# Reading an antibody interface with a RecG C-terminal domain protein

An arginine on a loop marks one end of this site, offering a positive charge and several hydrogen-bond donors. It belongs to the target, an ATP-dependent DNA helicase RecG C-terminal domain-containing protein from Eggerthellaceae, possibly represented here by a single domain. The binder is an antibody Fv.

Target sequence: MFGAGRIALWRDTGSVRQSGIDKIRYPELIMKLANQQGGTIKRRDVEQLLHLQTKQAYRELSKLVDAGELVSVGRGPGAHYEVSR

Starting heavy and light chains: VH: EVQLVESGGDLVKPGGSLKLSCAASGFTFKNFDMSWVRQTPDKRLEWVATIYSDDGSTYYPDTVKGRFTISRDNAKNTLYLQMSSLKSEDTAMYYCTRMSGTNTFPAQPFYYWGQGTSVTVSS VL: NIMMTQSPSSLAVSAGEKVTMNCKSSQSLFFSELQADALAWYQQKPGQSPKLLIYWVDFRDSGVPDRFTGSGSGTDFTLTISSVQTEDLAVYYCHQSLGADDYTFGGGTKLEIK

Predicted complex (target, then binder):
């Protein structure tokens, strides 16, 4: 967690360091990664970024969709999420 | 903030028809799957219809299939339930419910519920 | 169709007591894309609409007090209230959401406060 920015955090571990990460920061980190990826993100990206189980990643994405920050697109295995305009 | 307000419940005779409405506000209506759930006088809950926001596909249990039609008007932020060939067992409080997002989320519960509108089917 | 059976049908307890109520499905609710069981609990207070409490077995919805916990797997599920409050007087329903066209509810457990 000692990197200078979001790119350093992502690249240093391929995931967020567990100690010292408050769940309150999960929306920020997810949106940062989505923006780095050109405005899209997948459920597996969230699992890997935050070391979450599948249902935990779905819950975090559902919160962002409910808040209007993401829009869910597609169905089943082809599903992804796009940053809202 | 999310609000779902049902209307259109009434007393109708068996064989009759009725159209329920649900006015939605506080969220981007077109981006969310929607359902109707009813509660019979004995307090049992029964799912009656779902409409998916992505392609408009609809699903029903066998108890209402062919008699009920769920639909939506995204320009009016309104969900509908057209009921026909009504039977006494259709007597219930009808709730509008919002699900999570689109069908990208597996195993969705009914996240938000309206106050309900009462339908009585009686001779 | 998946049958959902709740027990007991009713119970009465004093405020501060722990309560446990059960929900059993006629088949497994495990959903592989979720890696969890498709089981939810709803609370309906007198004169009110149902309200989501818990989904995917043990995830509390926003604003639901910590005294509500869900557990179980497969076909057997439990809702526990660790220290019942007077405002918890309600009927509690379990619900399976495994398929797009097969959403069924248990018959409910009525909780009364002595």
């Amino acid at each position: 967690m000692f990197g200078a920015g979001r790119i350093a955090l992502w690249r240093d571990t391929g995931s967020v360091r567990q100690s010292g990460i408050d769940k309150i920061r999960y929306p920020e980190l997810i949106m940062k990664l989505a923006n780095q990826q050109g405005g899209t993100i997948k459920r597996r990206d969230v699992e890997q970024l935050l070391h979450l189980q599948t249902k935990q990643a779905y819950r975090e994405l559902s919160k962002l969709v409910d808040a209007g920050e993401l829009v869910s697109v597609g169905r089943g295995p082809g599903a992804h999420y796009e940053v809202s305009r | 903030e999310v609000q779902l307000v049902e209307s259109g419940g009434d007393l109708v005779k068996p064989g009759g028809s009725l159209k329920l409405s649900c006015a939605a506000s506080g969220f981007t209506f077109k981006n969310f799957d929607m359902s109707w759930v009813r509660q019979t006088p004995d307090k049992r809950l029964e799912w009656v219809a779902t409409i998916y926001s992505d392609d408009g596909s609809t699903y029903y249990p066998d108890t209402v299939k062919g008699r009920f039609t769920i639909s939506r008007d995204n320009a009016k932020n309104t969900l509908y339930l057209q009921m026909s060939s009504l039977k006494s067992e259709d007597t219930a409080m009808y709730y509008c419910t919002r699900m999570s997002g689109t069908n990208t989320f597996p195993a969705q519960p009914f996240y938000y519920w309206g106050q309900g509108t009462s339908v009585t089917v009686s001779s | 169709n998946i049958m959902m059976t709740q027990s007991p049908s009713s119970l009465a307890v004093s405020a501060g007591e722990k309560v446990t109520m059960n929900c059993k499905s006629s088949q497994s609710l495990f959903f592989s894309e979720l890696q969890a069981d498709a089981l939810a609990w709803y609370q309906q207070k007198p004169g009110q609409s149902p309200k989501l409490l818990i989904y995917w077995v043990d995830f509390r919805d926003s604003g639901v007090p910590d005294r509500f916990t869900g557990s179980g797997s497969g076909t057997d599920f439990t809702l526990t209230i660790s220290s019942v409050q007077t405002e918890d007087l309600a009927v509690y329903y379990c619900h399976q959401s495994l398929g797009a066209d097969d959403y069924t509810f248990g018959g409910g457990t009525k909780l009364e406060i002595k």

Numbering is sequential along each chain. Antibody residues are labelled heavy or light, and all others belong to the target.

The arginine is Arg75. Nearby strands carry Val71, Ser72, Val73 and Tyr81, and a helix runs from Thr54 to Asp66. Initially, heavy CDR-H2 faces Arg75, CDR-H3 spans strands and helix, and the light chain covers the helix around Lys55 and Arg59.

All structures and binding effects here are computed estimates that experiments would have to confirm. Each step makes replacements in the baseline, the best design so far, and is compared with it.

## Step 1: heavy T104P / light F59L

Heavy Thr104 hydrogen-bonds to Ser72 and rests against Val73, Gly74, Ala79 and Tyr81. Light Phe59 covers Lys55, Gln56 and Arg59. The variant ranks worse and is dropped.

The proline meets Tyr58, Arg75 and Ala79 and gains a backbone bond with Gly76, but has no hydroxyl for Ser72. The smaller leucine loses Gln56. Either loss could matter.

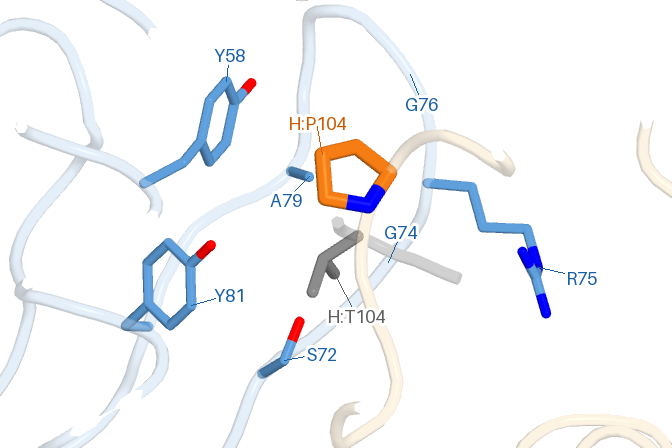
Heavy T104P near Ser72, Arg75 and Tyr81, with the old side chain gray, the new one orange and target residues blue. Each close-up shows one of several predicted models, with close polar atoms joined by dashes; only those that persist from model to model count as bonds in the text.

## Step 2: heavy S100L/N103T

In CDR-H3, heavy Ser100 only grazes Ser62, while heavy Asn103 lies against Arg75. Computed binding goes up, and both replacements enter the baseline.

The leucine settles against Ser62, and the threonine adds a hydrogen bond to Arg75. Heavy Thr104 now bonds to the backbone of Val73 and Gly74, and heavy Phe105 reaches Ser72. A better-seated loop plausibly outweighs some lost light-chain packing at Lys55 and Arg59.

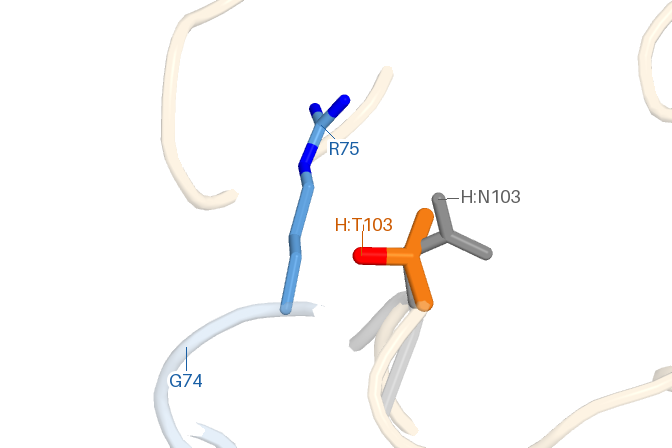
Heavy N103T beside Gly74 and Arg75.

## Step 3: heavy R98Y/F105D / light A36Q

Heavy Arg98 forms a salt bridge with Asp66, and light Ala36 touches Lys55. Heavy Phe105 sits among Tyr58, Leu61, Ser62, Val65, Ser72 and Tyr81. This combination is computed to be strongly unfavorable.

No reliable complex emerges. Removing a charge pair while putting a carboxylate into a largely hydrophobic patch is a likely cause.

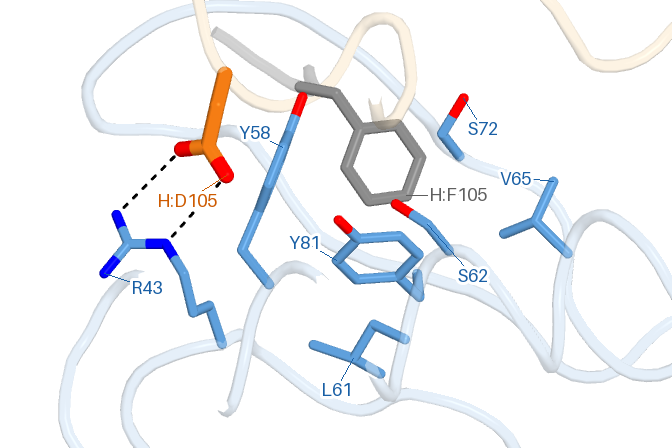
Heavy F105D with Tyr58, Leu61, Val65 and Tyr81.

## Step 4: heavy L100A/T104S / light L34K

Heavy Leu100 contacts Ser62, heavy Thr104 holds the Ser72 to Gly74 stretch, and light Leu34 leans on Lys55 and Tyr58. The result ranks far worse.

Its placement is uncertain. Both heavy replacements trim away packing surface, and the new lysine may repel Lys55.

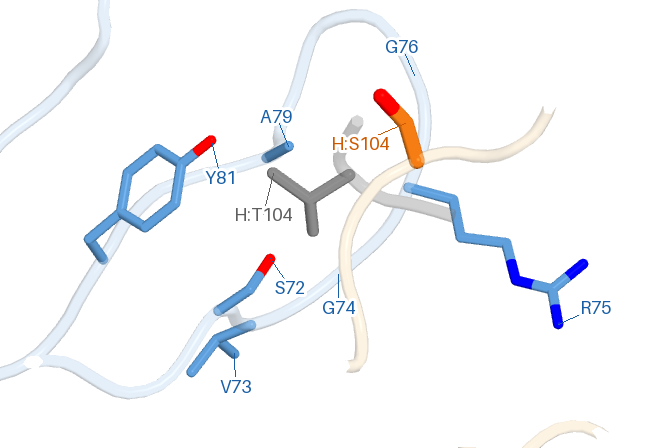
Heavy T104S beside Ser72, Val73, Gly74 and Tyr81.

## Step 5: heavy Y52F/F105R / light Y55F

Heavy Tyr52 lies against Arg75, heavy Phe105 occupies its hydrophobic patch, and light Tyr55, a framework residue, skims Arg59 and Ser62. Computed binding is about unchanged, so the baseline stays.

The antibody shifts position. Heavy Arg105 ends up against Arg75 despite their like charges, heavy Phe52 hardly reaches it, and light Phe55 contacts Arg59. Heavy Asp33 replaces heavy Asp55 as Arg75's salt-bridge partner, and heavy Thr102 loses its bonds to Ser72. The tie seems to reflect a different arrangement, so it says little about arginine fitting the original patch.

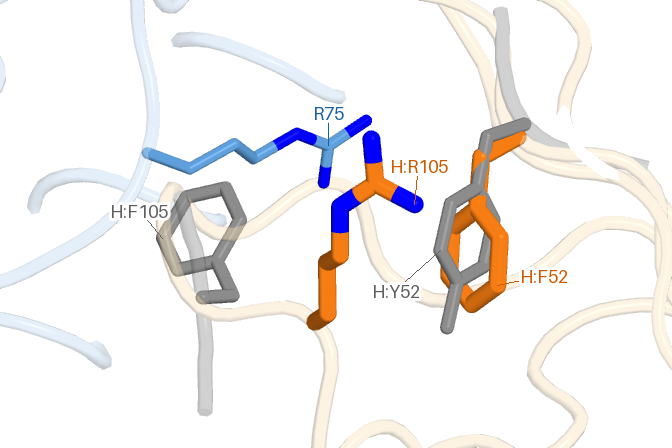
Heavy F105R and Y52F near Arg75, with the old binder laid onto the new pose.

## Step 6: heavy D55N / light L34R/D58L

Heavy Asp55 pairs with Arg75, light Asp58 pairs with Lys55, and light Leu34 touches Lys55 and Tyr58. Computed binding goes down sharply.

The model finds no convincing fit. All three replacements make the antibody more positive opposite basic residues, which suggests an electrostatic penalty.

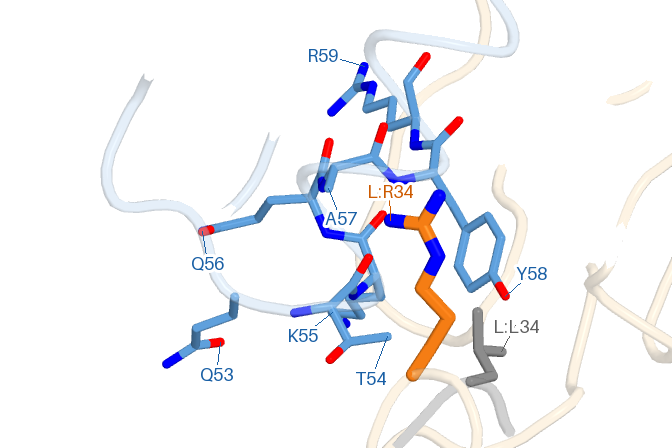
Light L34R near Lys55 and Tyr58, laid onto the earlier design's pose.

## Step 7: heavy D55E/L100S

Here the acid facing Arg75 is lengthened, and the leucine on Ser62 reverts to serine. This is a poorer predicted binder.

The glutamate finds no lasting partner, although heavy Asp33 picks up Arg75. The serine scarcely reaches Ser62, and the CDR-H3 contacts with Ser72 reshuffle. Keeping a charge apparently does not guarantee keeping its salt bridge, though the lost leucine may also explain the decline.

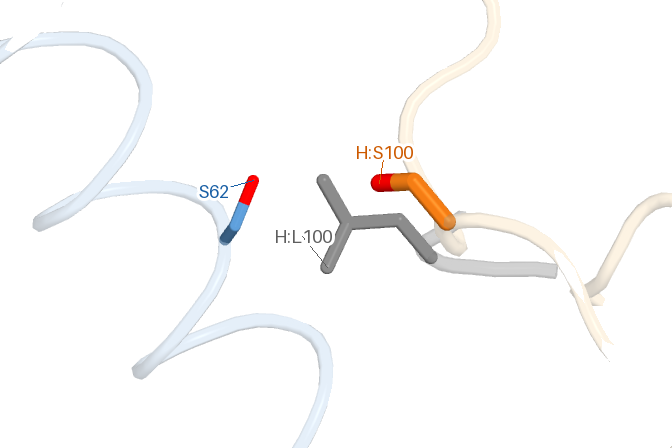
Heavy L100S opposite Ser62.

## Step 8: heavy N31D/R98K / light Y55F

Heavy Asn31 contacts Val71, heavy Arg98 pairs with Asp66, and light Tyr55 sits at the edge of Arg59 and Ser62. These conservative replacements rank worse.

Heavy Asp31 keeps Val71 and light Phe55 meets Arg59, but heavy Lys98 only brushes Asp66. Heavy Thr103 also loses its bond to Arg75. Arginine's longer reach and forked tip probably suit Asp66 better.

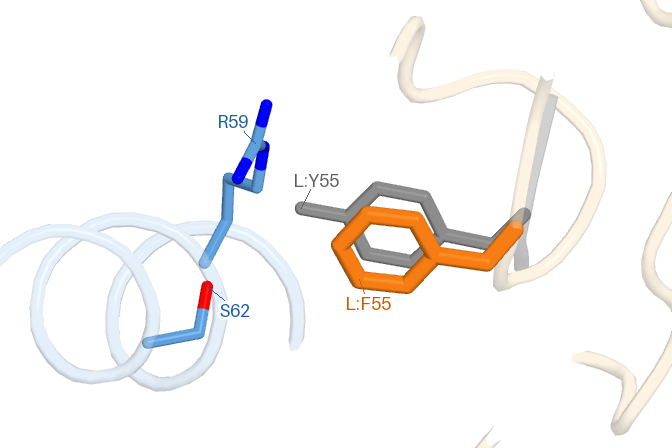
Light Y55F beside Arg59 and Ser62.

## Step 9: heavy S57R / light F59R

Heavy Ser57 hydrogen-bonds to Arg75, and light Phe59 lies across Lys55, Gln56 and Arg59. Installing both arginines gives a much poorer predicted binder.

The complex cannot be modelled with confidence. Each new positive charge would face a basic part of the target, making repulsion a reasonable guess.

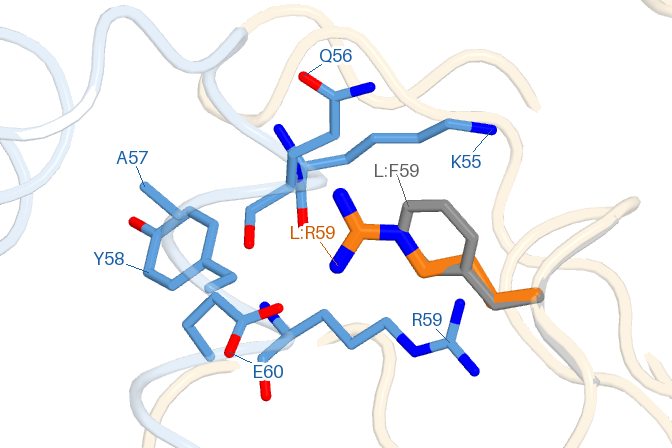
Light F59R near Lys55, Gln56 and Arg59, laid onto the earlier design's pose.

## Step 10: heavy D55E/F105H / light D58Q

Heavy Asp55 and light Asp58 pair with Arg75 and Lys55 respectively, while heavy Phe105 lies between helix and strands. The set is computed to be highly unfavorable.

Both salt bridges disappear, and the histidine retains only Tyr58. CDR-H3 loses bonds to Ser72 and Val73, for which a new bond from light Tyr55 to Arg59 seems poor compensation. A smaller, more polar ring may fill the patch badly.

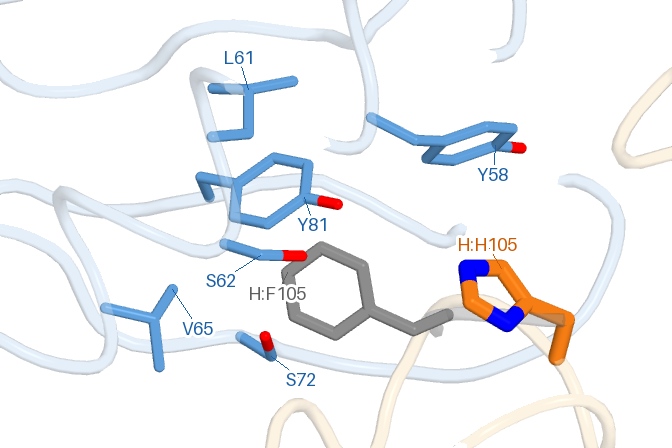
Heavy F105H among Tyr58, Leu61, Val65 and Tyr81.

## Step 11: heavy N31D/Y52I / light L34D

The outgoing residues touch Val71 (heavy Asn31), Arg75 (heavy Tyr52), and Lys55 and Tyr58 (light Leu34). Computed binding goes down steeply.

No dependable structure shows why. An acid near Lys55 sounds attractive, but light position 34 may need nonpolar surface more than charge.

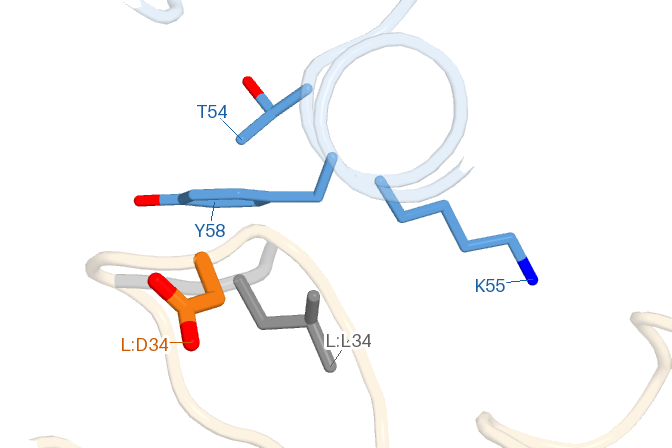
Light L34D near Thr54, Lys55 and Tyr58, laid onto the earlier design's pose.

## Step 12: heavy T102Y/P106L / light Y55E

Heavy Thr102 bonds to Ser72 through both backbone and side chain. Heavy Pro106 rests on Tyr58, and light Tyr55 lightly contacts Arg59 and Ser62. The variant ranks much worse.

Its binding mode is unresolved. Tyrosine may be too bulky beside the strand, and losing proline could loosen CDR-H3.

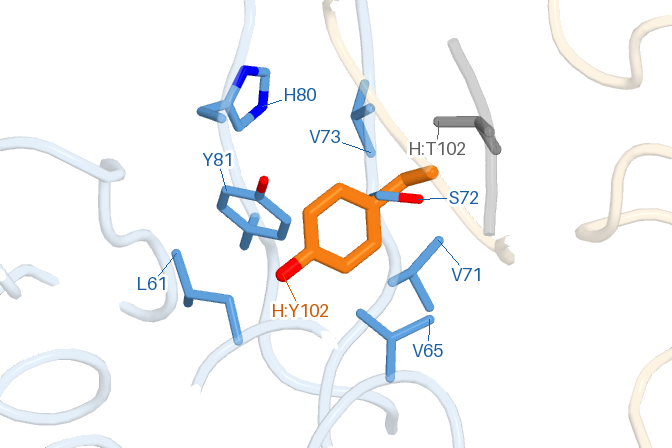
Heavy T102Y near Val71, Ser72 and Tyr81, laid onto the earlier design's pose.

## Step 13: heavy Y112K / light W56A

Heavy Tyr112 hydrogen-bonds to Asp66. Light Trp56 lies against Tyr58 and Arg59 and makes a backbone bond with Lys55. Replacing both aromatics is computed to be very unfavorable.

The lysine fails to engage Asp66 despite its complementary charge. The alanine keeps the backbone bond but none of the ring's packing. CDR-H3 also loses bonds to Val73, Gly74 and Arg75, suggesting that these aromatics help steady the wider interface.

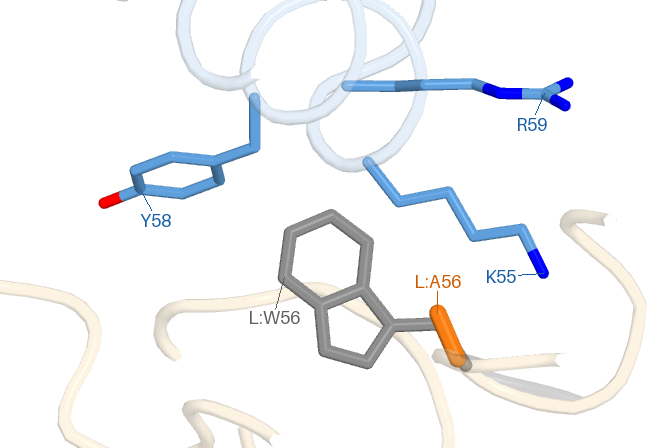
Light W56A beside Lys55, Tyr58 and Arg59.

## Step 14: heavy F105S / light L34M/D58V

Heavy Phe105 fills its patch, while light Leu34 and light Asp58 meet Lys55 by packing and by charge. This variant is a far poorer predicted binder.

No trustworthy arrangement appears. Serine would leave the patch mostly empty and valine cannot form a salt bridge, so the mild methionine replacement is hard to judge.

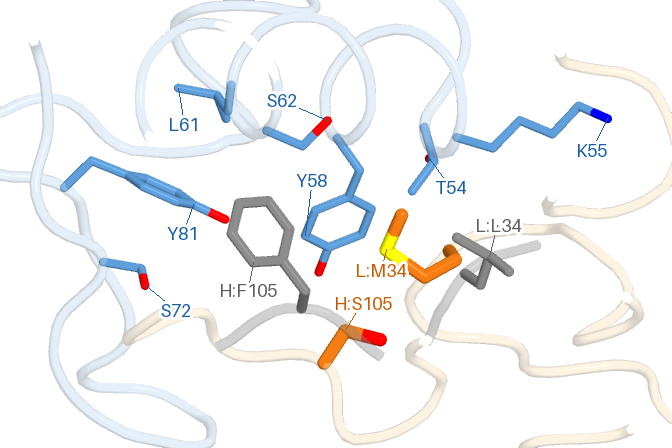
Heavy F105S and light L34M near Lys55, Tyr58 and Tyr81, laid onto the earlier design's pose.

## Step 15: heavy F105Q / light R60F

Heavy Phe105, with its broad packing, is replaced alongside light Arg60, which makes a backbone hydrogen bond with Arg59. Computed binding goes down by a large margin.

Light Phe60 preserves that bond. The glutamine hydrogen-bonds to Ser62 and Tyr81 but gives up Tyr58, Leu61 and Val65. It is the likelier culprit, since new polar bonds need not repay lost hydrophobic burial.

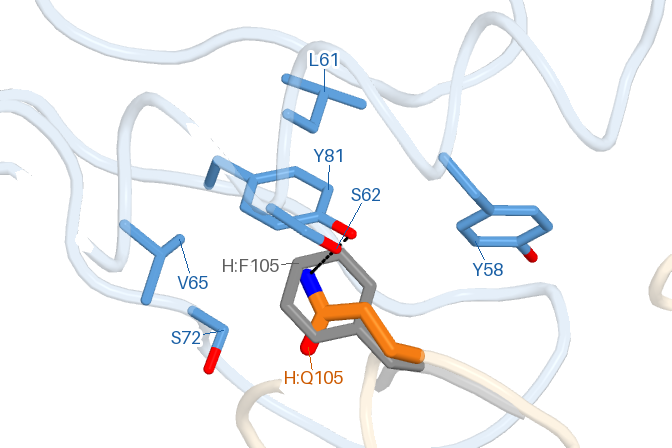
Heavy F105Q with Leu61, Ser62, Val65 and Tyr81.

## Step 16: heavy F32L/T104G/Y112K

Heavy Phe32 touches Val65, heavy Thr104 bonds to the backbone of Val73 and Gly74, and heavy Tyr112 bonds to Asp66. The trio ranks worse.

Leucine keeps Val65, but glycine makes only glancing contacts and lysine again misses Asp66. Heavy Thr102 and heavy Thr103 each lose a hydrogen bond, and heavy Phe105 loses Leu61. A more flexible CDR-H3 could account for this.

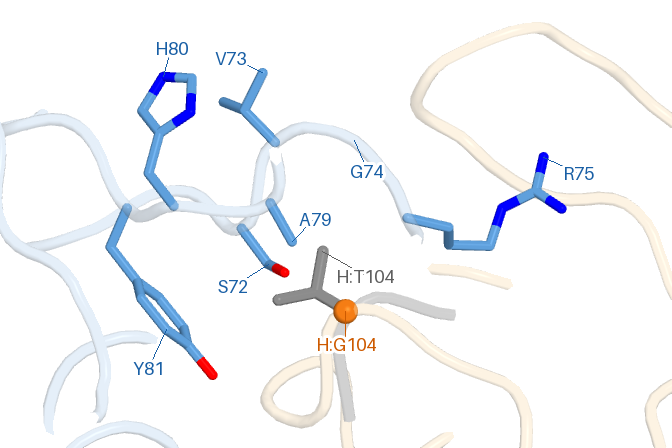
Heavy T104G beside Ser72, Gly74, Arg75 and Tyr81.

## Step 17: heavy Y52S / light A36G/A100E

Heavy Tyr52 contacts Arg75 and light Ala36 contacts Lys55, while light Ala100, in CDR-L3, has no consistent partner. The combination is computed to be favorable and becomes the baseline.

Light Glu100 forms a salt bridge with Arg75, while the serine and glycine keep only faint contacts. Heavy Thr102 gains a bond to the Ser72 backbone, light Tyr55 bonds to Ser62, and light Trp56 regains its packing against Lys55. The new charge pair is an appealing explanation, perhaps helped by room the serine frees, but no variant separates these replacements.

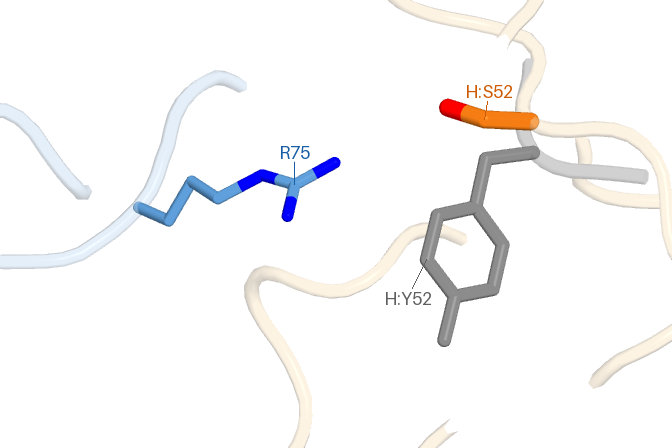
Heavy Y52S beside Arg75.

## Step 18: heavy S52R/D54Q/G56N

In CDR-H2, heavy Ser52 now just reaches Arg75, heavy Asp54 grazes Gly74, and heavy Gly56 has no regular contact. The variant ranks about level, and the baseline is kept.

The arginine sits near the like-charged Arg75, the glutamine skims Ser72 and Val73, and the asparagine stays unengaged. These positions seem peripheral now, although the contacts do not explain why the extra positive charge is tolerated.

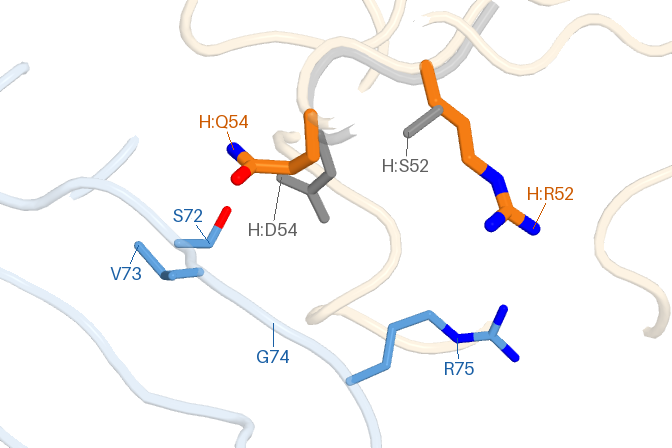
Heavy D54Q and S52R near Ser72, Val73, Gly74 and Arg75.

## The final design and what the target wants

The best design comes from step 17 and carries heavy Y52S/S100L/N103T and light A36G/A100E. It is a far better predicted binder than the start, with a confidently modelled interface.

Final heavy and light chains: VH: EVQLVESGGDLVKPGGSLKLSCAASGFTFKNFDMSWVRQTPDKRLEWVATISSDDGSTYYPDTVKGRFTISRDNAKNTLYLQMSSLKSEDTAMYYCTRMLGTTTFPAQPFYYWGQGTSVTVSS VL: NIMMTQSPSSLAVSAGEKVTMNCKSSQSLFFSELQGDALAWYQQKPGQSPKLLIYWVDFRDSGVPDRFTGSGSGTDFTLTISSVQTEDLAVYYCHQSLGEDDYTFGGGTKLEIK

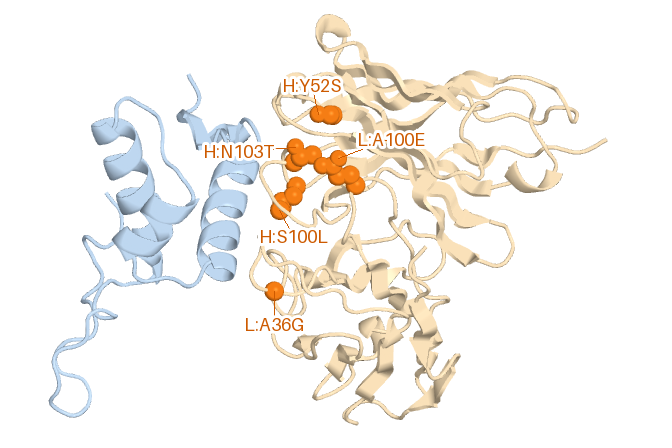
The whole final complex, with the target pale blue, the binder pale orange and side chains that differ from the start as orange spheres.

Replacements always came in groups, so preferences at single positions are inferences. The predictions favor a CDR-H3 with phenylalanine at heavy 105, lying among Tyr58, Leu61, Val65 and Tyr81, and leucine at heavy 100 against Ser62. Threonines at heavy 102, 103 and 104 supply compact hydrogen-bonding groups along Ser72 to Arg75.

At the charged ends, they favor glutamate at light 100 for Arg75, aspartate at light 58 for Lys55, and heavy Arg98 with heavy Tyr112 for Asp66. Light Leu34, light Trp56 and light Phe59 provide broad nonpolar cover around Lys55, Tyr58 and Arg59.

They generally disfavor small or polar residues at heavy 105, where only arginine broke even, and in a shifted pose. Also best avoided are losing heavy Thr104, stripping the light-chain aromatics, adding positive charge near Lys55 and Arg59, and assuming that any side chain of the right charge will reach its partner.